# Reading a binder's interface on a CoA-binding domain protein

## The starting design and how it sits

The target is a CoA-binding domain-containing protein from Bacteroidota, possibly one domain of a longer chain. The binder is an antibody Fv, with a heavy chain (HC) and a light chain (LC). Structures and outcomes alike are computed by a structural model; they are plausible predictions that no experiment has checked.

Target sequence: MSKKTLVLGASLKAERYSNIVIHRLRKYNVETVAIGLRPGTIDDVAIDTDLVPYEDVDTVTLYLNPQRQEPYYEYILSLNPNRVIFNPGTENPTFYKKLQNDGVEVEVACTLVMLGTKQY

Starting binder, HC then LC: VH: EVQLVESGGGLVQPGGSLRLSCAASGFTFSNYVIHWVRQAPGKGLEWVAYIKVRAGRTSYADSVKGRFTISADTSKNTAYLQMNSLRAEDTAVYYCARLDRPVYRPGGVLSAKYLAYWGQGTLVTVSS VL: DIQMTQSPSSLSASVGDRVTITCRASQSIDNYLAWYQQKPGKAPKLLIYSASTLQSGVPSRFSGSRSGTDFTLTISSLQPEDFATYYCQQYENLRVTFGQGTKVEIK

This is the structural model for those sequences.
């Protein structure tokens, strides 16, 4: 089953987890789209700076703190994903409730660990 | 053109079962949430269930939970409502409905969980 | 689940009258409120979404407004084709709920 993934909070800085995760997703042949503050390319993935209405997104993985998540609540719900992953430092119980009310799976976990342990 | 066509309604005795179908066309079925809404004769609209077609995730109104099962078959672009242990109060016209597309605007994305597209309904009568 | 209390349950009016229908939500739903018109034997038709935005093709005599958890549908000058039943619906989440309906009848 396709796990097409949006990385929200992507960074061009190679040391950032949101950069490393894009490389890792592509290593595992996961279809990947990315949104971040600065345009650029990581592996074969372009970073969009606008709210693109991507189709068929299965998973949204968050690399934004809770305060920065607020403008994206409706956008993320509009993508109708199967799950949203809250990486360390992104935990947001208010958003968990909104997601769960719309039948979206909430996973509080490190995306890199999930990929490395075949739990993705 | 978005179309939803319900079928499978009819007369059934209390305790019986019936399966309704909602044939969809004019949109990518797997990308949407499909709802069932019912209306008893002379009464108001009552939400029954939804299915997120891609994920297969479902939710039910308390009045039908445990008796009704919503499902979808993407190869046929069709949603189903399996109704078991039917009661007289389940007598209603059953509609399937689909959400509108989200609205993208400068201030952000507007939620569109209102039911923009409706079928014409199929009547279920539960009577001895 | 969020309850919608709609009033009145029915009203009688003449062509040209101003008609006001209200809904109250049991909790905050922001602007996530829709209004529907339904004629006998037909499926509901969307009139208004986001509390006050008219759906394409809906006459401008229809308007919607919000004050906190109170929502109002107004028909500024009732026309013969407006005799119908009207429903509000919250869509704050996918478990949508409807008001009880308001039947608008010819006086």
């Amino acid at each position: 089953m396709s796990k097409k993934t949006l990385v929200l909070g992507a960074s061009l800085k190679a040391e950032r987890y949101s950069n490393i995760v894009i490389h890792r997703l592509r290593k595992y042949n996961v279809e990947t789209v990315a949104i971040g503050l600065r345009p650029g390319t990581i592996d074969d993935v372009a970073i969009d700076t606008d709210l693109v209405p991507y189709e068929d997104v299965d998973t949204v993985t968050l690399y934004l703190n809770p305060q920065r998540q607020e403008p994206y609540y409706e956008y993320i719900l509009s993508l109708n994903p199967n799950r949203v992953i809250f990486n360390p430092g992104t935990e947001n119980p208010t958003f968990y409730k909104k997601l769960q009310n719309d039948g979206v799976e909430v996973e509080v976990a490190c995306t890199l660990v999930m990929l490395g342990t075949k739990q993705y | 053109e978005v179309q939803l066509v319900e079928s499978g309604g009819g007369l059934v005795q209390p305790g019986g079962s019936l399966r309704l179908s909602c044939a969809a066309s004019g949109f990518t079925f797997s990308n949407y949430v499909i709802h069932w809404v019912r209306q008893a004769p002379g009464k108001g609209l009552e939400w029954v269930a939804y299915i997120k077609v891609r994920a297969g995730r479902t939710s039910y109104a308390d009045s039908v939970k445990g008796r009704f099962t919503i499902s979808a078959d993407t190869s046929k672009n069709t949603a189903y409502l399996q109704m078991n242990s039917l009661r007289a109060e389940d007598t209603a016209v059953y509609y399937c409905a689909r959400l509108d597309r989200p609205v993208y605007r400068p201030g952000g994305v507007l939620s569109a969980k209102y039911l923009a597209y409706w079928g014409q309904g199929t009547l279920v009568t539960v009577s001895s | 689940d969020i309850q919608m209390t709609q009033s009145p349950s029915s009203l009688s009016a003449s062509v040209g009258d101003r008609v006001t229908i209200t809904c109250r939500a049991s909790q905050s739903i922001d602007n996530y409120l829709a209004w529907y018109q339904q004629k006998p034997g037909k499926a509901p038709k969307l009139l208004i979404y986001s509390a006050s935005t008219l759906q394409s093709g809906v006459p401008s005599r229809f308007s919607g407004s919000r004050s906190g958890t109170d929502f109002t549908l107004t028909i500024s000058s009732l026309q013969p084709e407006d005799f119908a039943t009207y429903y509000c619906q919250q869509y704050e989440n996918l478990r949508v709920t409807f008001g009880q309906g308001t039947k608008v009848e010819i006086k």

Residue numbers run sequentially along each chain as shown, so they are not a standard antibody numbering.

The modelled site combines target helix residues, such as Glu74, Tyr75, Ser78 and Asn101, with loop residues around Leu51, Pro53, Asp56, Asn80 and Asn82. Acidic side chains are frequent here. In CDR-H2, HC Lys52 hydrogen-bonds to target Asn80 and to the backbone of target Asp102, HC Arg54 forms a salt bridge with target Asp56, HC Arg57 pairs with target Glu105, and HC Ala55 rests on target Asn82.

In CDR-H3, HC Tyr104 lies against target Leu51, Pro53 and Tyr75 and hydrogen-bonds to target Ser78. HC Pro102 touches target Ser78, HC Val109 touches target Tyr75, and HC Lys113 forms a salt bridge with target Asp102. On the light chain, LC Tyr32 hydrogen-bonds to target Glu74, LC Asn93 lies against target Asn101, and LC Leu94 contacts target Asp102 with both its side chain and its backbone. This design is the first template.

## CDR-H1 and CDR-H2 over Asn80 and Asn82

This round combines HC Y32R + HC V33L + HC A55P. With these substitutions, the predicted association of the binder with the target seems to deteriorate severely, and the template stays. HC Tyr32 and HC Val33 make only slight contact with target Asn80, while HC Ala55 sits against target Asn82. In the variant, the model finds no reliable placement for the binder. Proline's rigid ring may be a poor fit at 55, but the three changes came together and none can be singled out.

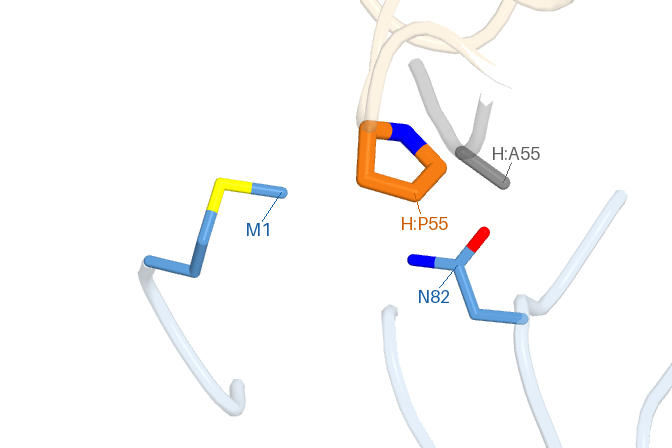
Close-up of HC A55P, with the old side chain in gray, the new one in orange and target residues Met1 and Asn82 in blue. Here and below, any dashes link polar atoms that lie close in one sampled model; some don't hold up in repeat predictions, and the text doesn't count them.

The next round carries HC A55S alone. Binding to the target is what is examined for this variant, and the predicted result is parity with the template, which is kept. HC Ser55 rests on target Asn82 just as alanine does. Serine adds only a small hydroxyl, which probably explains why so little changes.

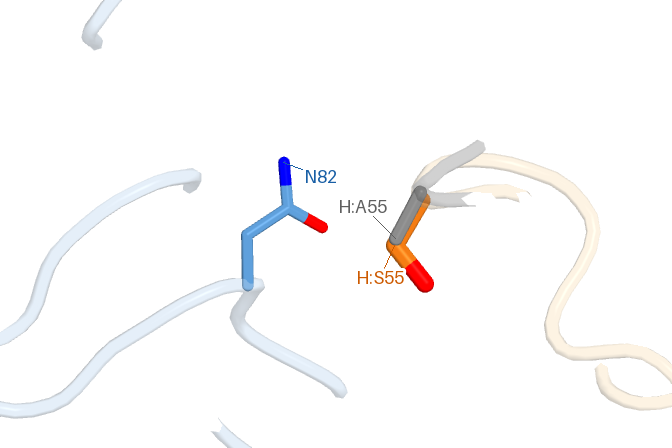
Close-up of HC A55S beside target residue Asn82.

## HC Tyr104 and its surroundings

Here the substitutions are HC Y104F + LC Y32D + LC L94N. Think of the set as a steep downgrade to predicted binding; the template is retained. The original residues touch target Leu51, Pro53, Tyr75 and Ser78 (HC Tyr104), Glu74 (LC Tyr32) and Asp102 (LC Leu94). No dependable arrangement survives in the model. An aspartate facing target Glu74 would set two negative charges near each other, a possible contributor, though the round cannot separate the three effects.

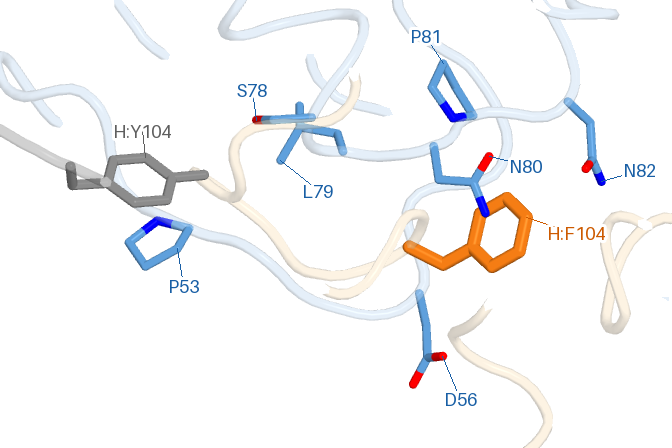
Close-up of HC Y104F, the variant laid onto the earlier design's pose, with target residues Pro53, Asp56, Ser78, Leu79, Asn80, Pro81 and Asn82.

It is through HC Y104F alone that the binder is modified in this round, and its predicted affinity for the target holds steady. The template does not change. Phenylalanine keeps the contacts with target Pro53 and Tyr75 but gives up Leu51 and the hydrogen bond to Ser78. Elsewhere, HC Arg57 gains a hydrogen bond to the backbone of target Gly103. The retained aromatic ring plausibly preserves most of what this position offers.

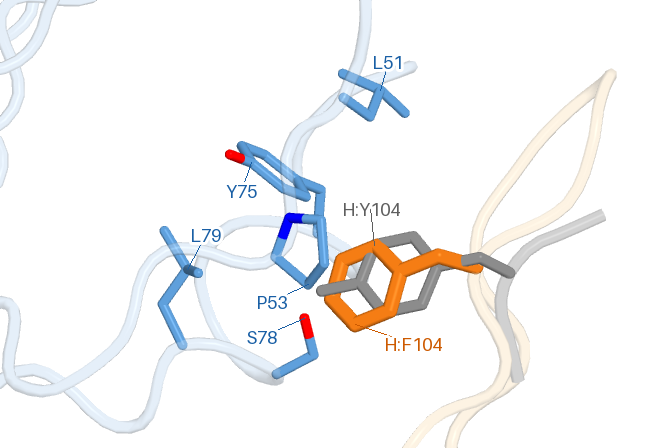
Close-up of HC Y104F with target residues Leu51, Pro53, Tyr75, Ser78 and Leu79.

HC V109W comes next. Carrying it, the modelled complex with the target appears far less stable than the template, which remains in place. HC Val109 is a compact nonpolar side chain against target Tyr75. With tryptophan there, the model loses its grip on where the binder sits. Tryptophan is much larger than valine, so crowding is a reasonable inference.

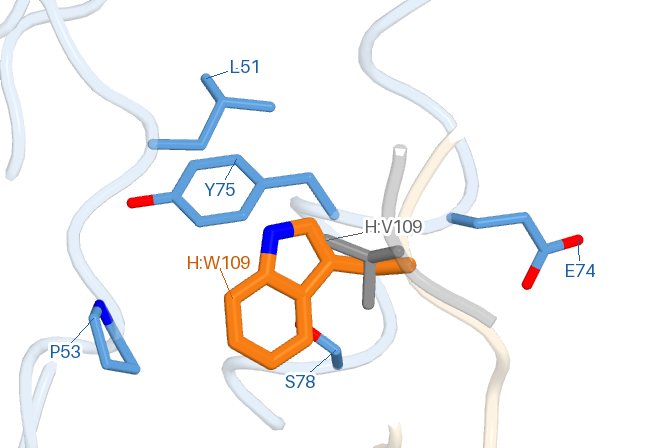
Close-up of HC V109W with target residues Leu51, Pro53, Glu74, Tyr75 and Ser78.

## HC Asn31 beside the acidic loop

What HC N31K produces, where the target is concerned, is unaltered predicted binding, and the template carries on. HC Asn31 lies loosely near target Glu55, Asp56 and Asn80; HC Lys31 stays near Asn80 only. Contacts are traded elsewhere: HC Arg101 gains a salt bridge with target Asp102, HC Arg57 a hydrogen bond to the backbone of Gly103, and HC Tyr104 a contact with Glu74, while HC Arg54 no longer lies against Asp56, HC Pro102 leaves Ser78 and HC Tyr104 leaves Pro53. These gains and losses may roughly cancel.

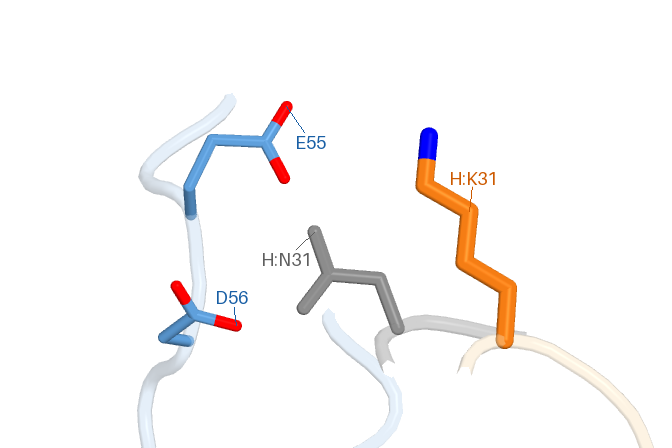
Close-up of HC N31K with target residues Glu55 and Asp56.

## CDR-H3 together with LC Leu94

This round joins HC Y104F + HC S111L + LC L94S. With it, the modelled association of the binder with the target seems to deteriorate greatly, so the template stands. HC Ser111 only grazes target Glu74, whereas LC Leu94 has a firm place at target Asp102. The variant has no trustworthy bound arrangement. Since HC Y104F alone is predicted to be neutral, suspicion moves to the other two changes or to the combination, without deciding between them.

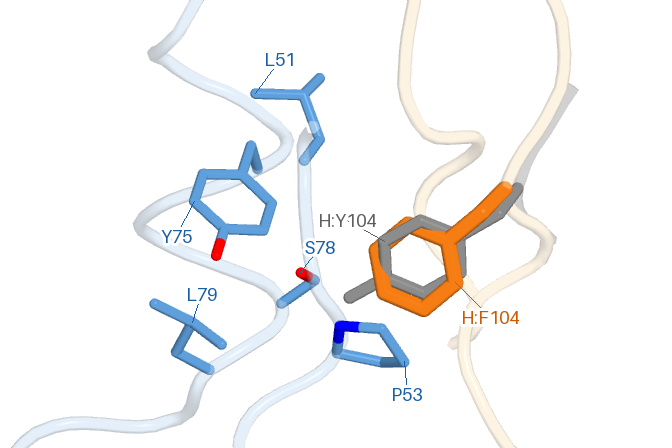
Close-up of HC Y104F with target residues Leu51, Pro53, Tyr75, Ser78 and Leu79.

Now the set is HC Y104R + LC E92Q + LC L94H. Binding to the target is what is examined, and the predicted result is a heavy loss relative to the template, which is not replaced. HC Tyr104 gives up its aromatic ring for a charged chain, LC Glu92 loses its negative charge near target Lys98, and LC Leu94 becomes a polar ring. The model cannot place the result with confidence. Losing the aromatic surface at 104 may hurt, but the blame is shared among three substitutions.

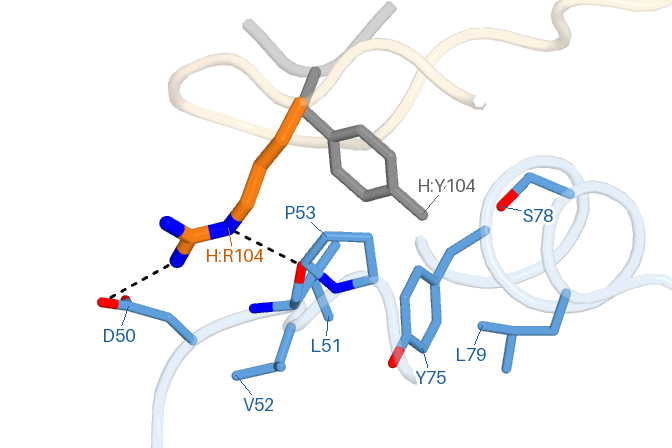
Close-up of HC Y104R with target residues Asp50, Leu51, Val52, Pro53, Tyr75, Ser78 and Leu79.

## HC Lys113 at the end of CDR-H3

Think of HC K113P as an upgrade to predicted binding: a plain gain, and the variant becomes the new template. This is surprising from the contacts, because HC Lys113 has a salt bridge with target Asp102 and HC Pro113 has no steady partner. The whole pose shifts, however. HC Asn31 now lies against target Glu55, hydrogen-bonds to the backbone of Asp56 and uses its own backbone to reach Asn80. In exchange, HC Lys52 loses its bond to Asn80, HC Pro102 leaves Ser78 and HC Tyr104 leaves Pro53. Proline restricts the backbone, which might favor the new loop arrangement.

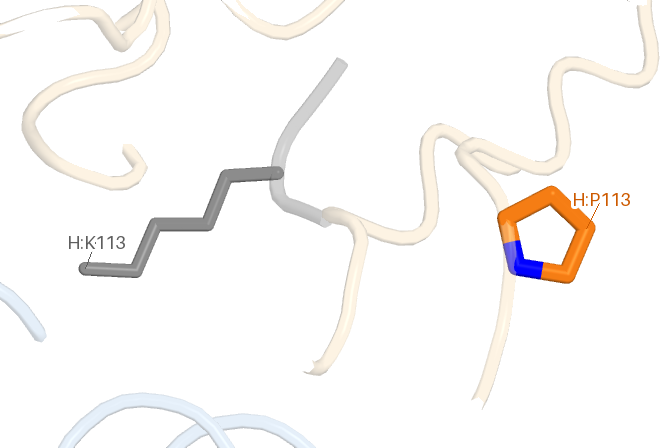
Close-up of HC K113P, the old binder laid onto the new pose, with no target residue close enough to be drawn.

## HC Arg101 and HC Pro102

It is through HC P102K that the new template is modified, and its predicted affinity for the target falls sharply. The substitution is not carried forward. HC Pro102 has only a slight contact with target Glu74, and a lysine nearby might have been expected to suit that acid. Instead the bound arrangement becomes unreliable, and the contacts do not explain why.

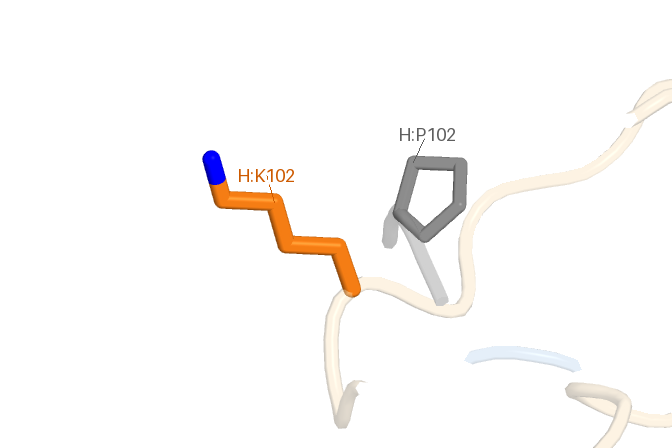
Close-up of HC P102K, with no target residue close enough to be drawn.

Carrying HC R101K, the complex with the target appears, in the model, far less stable than the template, which is left as it was. HC Arg101 forms a salt bridge with target Asp102. Lysine has the same positive charge, yet no convincing placement results. Charge alone therefore does not seem to be enough here; the contacts say no more than that.

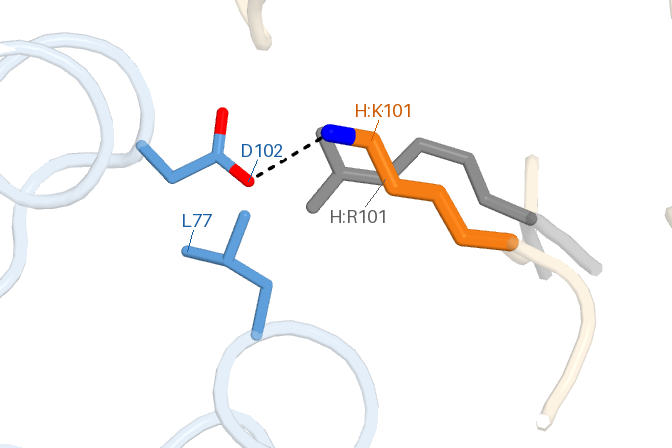
Close-up of HC R101K with target residues Leu77 and Asp102.

## The light chain and CDR-H1 at the edges

What LC L94F produces, where the target is concerned, is much weaker predicted binding, and the template persists. LC Leu94 lies against target Asp102 and hydrogen-bonds to it through its backbone. Phenylalanine is also nonpolar but bulkier, and the model no longer holds a definite pose. As this is a lone substitution, it suggests that leucine's size matters at 94.

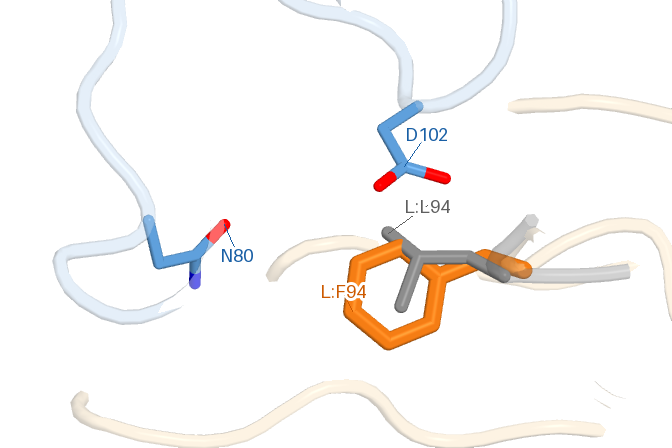
Close-up of LC L94F with target residues Asn80 and Asp102.

With HC N31D, the predicted association of the binder with the target seems to deteriorate strongly; the template is unchanged. HC Asn31 is a neutral residue in contact with target Glu55, Asp56 and Asn80. Aspartate is similar in size but negatively charged, and confidence in the bound arrangement disappears. Repulsion from target Glu55 and Asp56 is the likely reason.

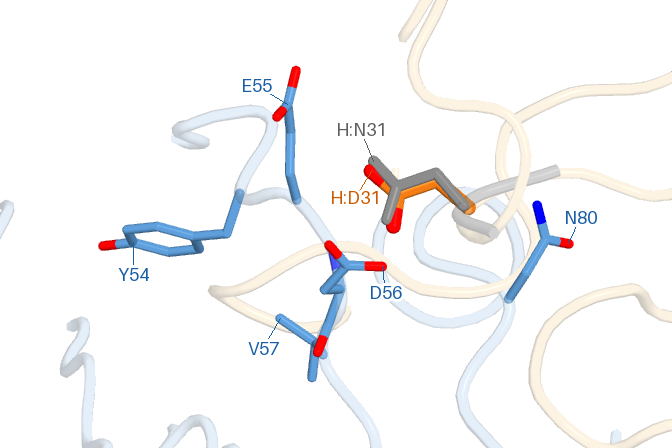
Close-up of HC N31D, the variant laid onto the earlier design's pose, with target residues Tyr54, Glu55, Asp56, Val57 and Asn80.

For LC N93R, binding to the target is again what is examined, and the predicted result is a large loss relative to the template, which stays. LC Asn93 is a modest polar side chain against target Asn101. Arginine is longer and charged, and the model cannot settle the binder on the site. The added bulk may be too much for this close contact, even with acidic Asp102 nearby.

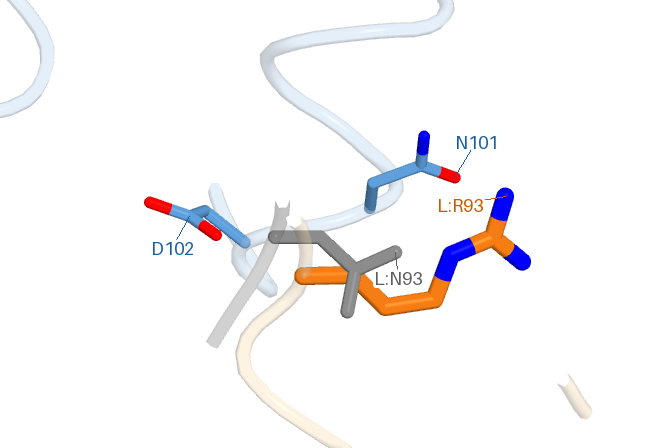
Close-up of LC N93R with target residues Asn101 and Asp102.

## CDR-H2 and the tip of CDR-H3

HC A55S is now made on the template that carries HC Pro113. Think of it as an upgrade to predicted binding, a plain one, and it is carried forward. In this pose, HC Ala55 hydrogen-bonds to target Asn82 through its backbone, whereas HC Ser55 has only a slight contact there. The contacts thus give no reason for the gain. The same substitution was neutral on the starting design, so its predicted value depends on the surrounding pose.

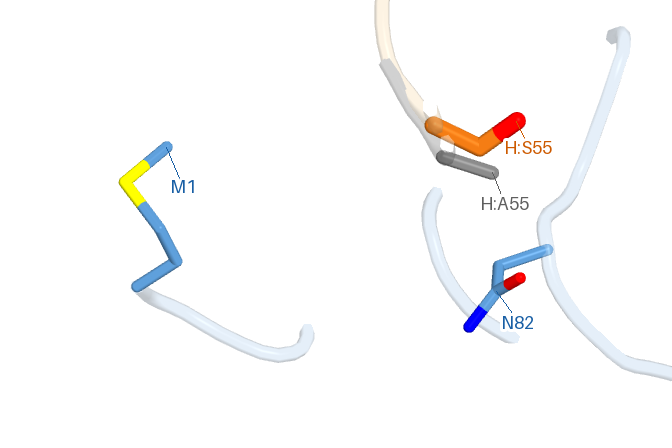
Close-up of HC A55S with target residues Met1 and Asn82.

The next set is HC P102K + HC Y104F + HC P106T. It is through these three that the binder is modified, and its predicted affinity for the target rises plainly; they enter the template together. HC Lys102 lies loosely near target Pro53 and Ser78. HC Phe104 rests on Pro53, replacing a backbone hydrogen bond from HC Tyr104 to Glu74. HC Thr106 gives up a contact with Pro71 and sits near Asp50.

Around them, HC Lys52 regains its hydrogen bond to Asn80, HC Val103 settles on Ser78, and HC Asn31 moves from Glu55 toward Asp56, losing its bond to that residue's backbone. HC Ser30 also loses a hydrogen bond to Asp56. A rearranged CDR-H3 may account for the gain, but no single substitution can claim it.

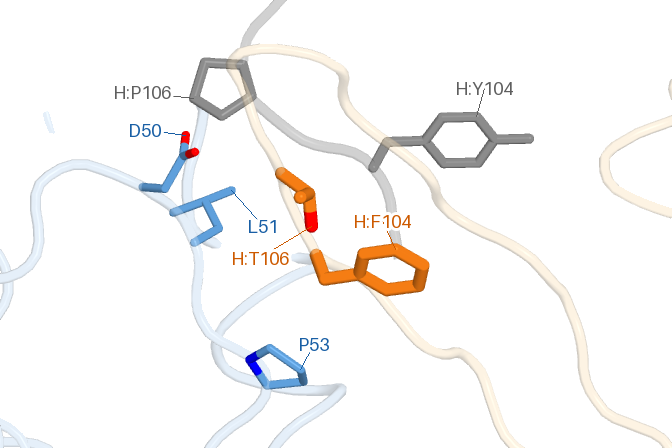
Close-up of HC Y104F and HC P106T, the old binder laid onto the new pose, with target residues Asp50, Leu51 and Pro53.

In this round HC S55H is the substitution. Carrying it, the modelled complex with the target appears as stable as the template, and HC Ser55 is kept. HC His55 hydrogen-bonds to target Asn82 and lies against it, and HC Arg57 gains a salt bridge with Glu105. Meanwhile HC Arg54 no longer rests on Asp56. That loss may offset the new contacts.

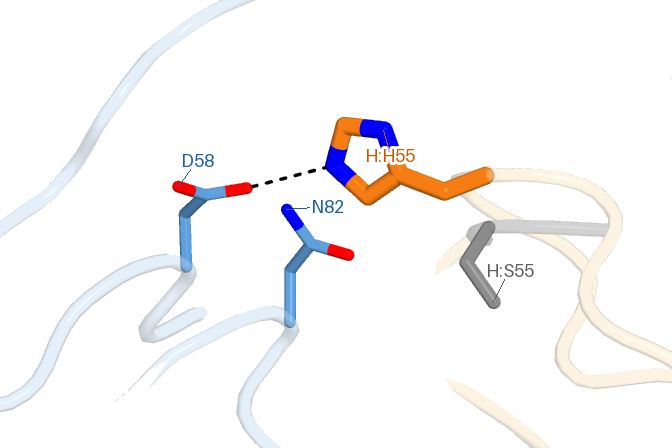
Close-up of HC S55H with target residues Asp58 and Asn82.

## The resulting complex

The best design carries HC A55S + HC P102K + HC Y104F + HC P106T + HC K113P, and is predicted to bind far better than the starting one.

Final binder, HC then LC: VH: EVQLVESGGGLVQPGGSLRLSCAASGFTFSNYVIHWVRQAPGKGLEWVAYIKVRSGRTSYADSVKGRFTISADTSKNTAYLQMNSLRAEDTAVYYCARLDRKVFRTGGVLSAPYLAYWGQGTLVTVSS VL: DIQMTQSPSSLSASVGDRVTITCRASQSIDNYLAWYQQKPGKAPKLLIYSASTLQSGVPSRFSGSRSGTDFTLTISSLQPEDFATYYCQQYENLRVTFGQGTKVEIK

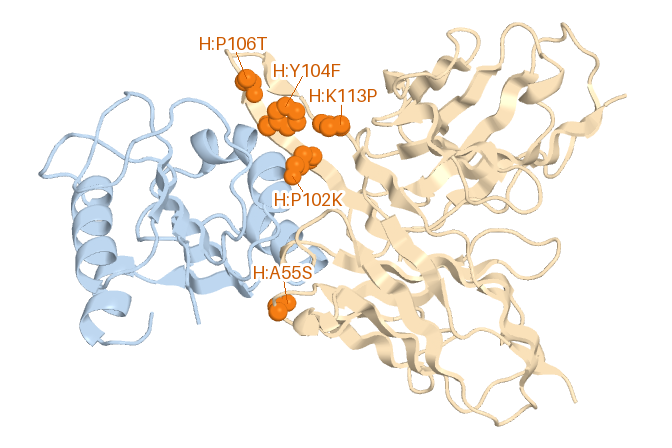
The whole final complex, with the target in pale blue, the binder in pale orange and the side chains that differ from the start as orange spheres.

## What this target wants from a binder

The predictions favor positive charge facing the target's acidic residues. In the final model, HC Arg54 pairs with target Asp56, HC Arg105 with Asp50, and HC Lys52 reaches Asn80 and the backbone of Asp102. HC Arg101 is best left as arginine, since even lysine is predicted to fail there.

At HC 31, a neutral asparagine suits the acidic loop; lysine was tolerated in the starting pose, while aspartate is best avoided. At HC 104, an aromatic ring is favored, and phenylalanine serves as well as tyrosine when tested alone. HC Val109 should stay compact. HC Gly107 and HC Gly108 offer backbone hydrogen bonds to target Asp50 in the final model, but neither was varied.

On the light chain, leucine at 94 is the safest choice: phenylalanine alone fails, and asparagine, serine and histidine appear only in failing combinations. LC Asn93 should not become arginine. LC Glu92 pairs with target Lys98 in the final model, a reason to keep its negative charge, though its loss was never tested alone.

Other lessons depend on context. HC 55 accepts small or polar residues, with serine helping only after HC K113P; proline there is suspect but was not isolated. HC Lys102 fails alone yet belongs to a favorable trio, so it should be considered only with HC Phe104 and HC Thr106. Finally, HC K113P shows that giving up a visible salt bridge can still be predicted to help when the whole pose resettles.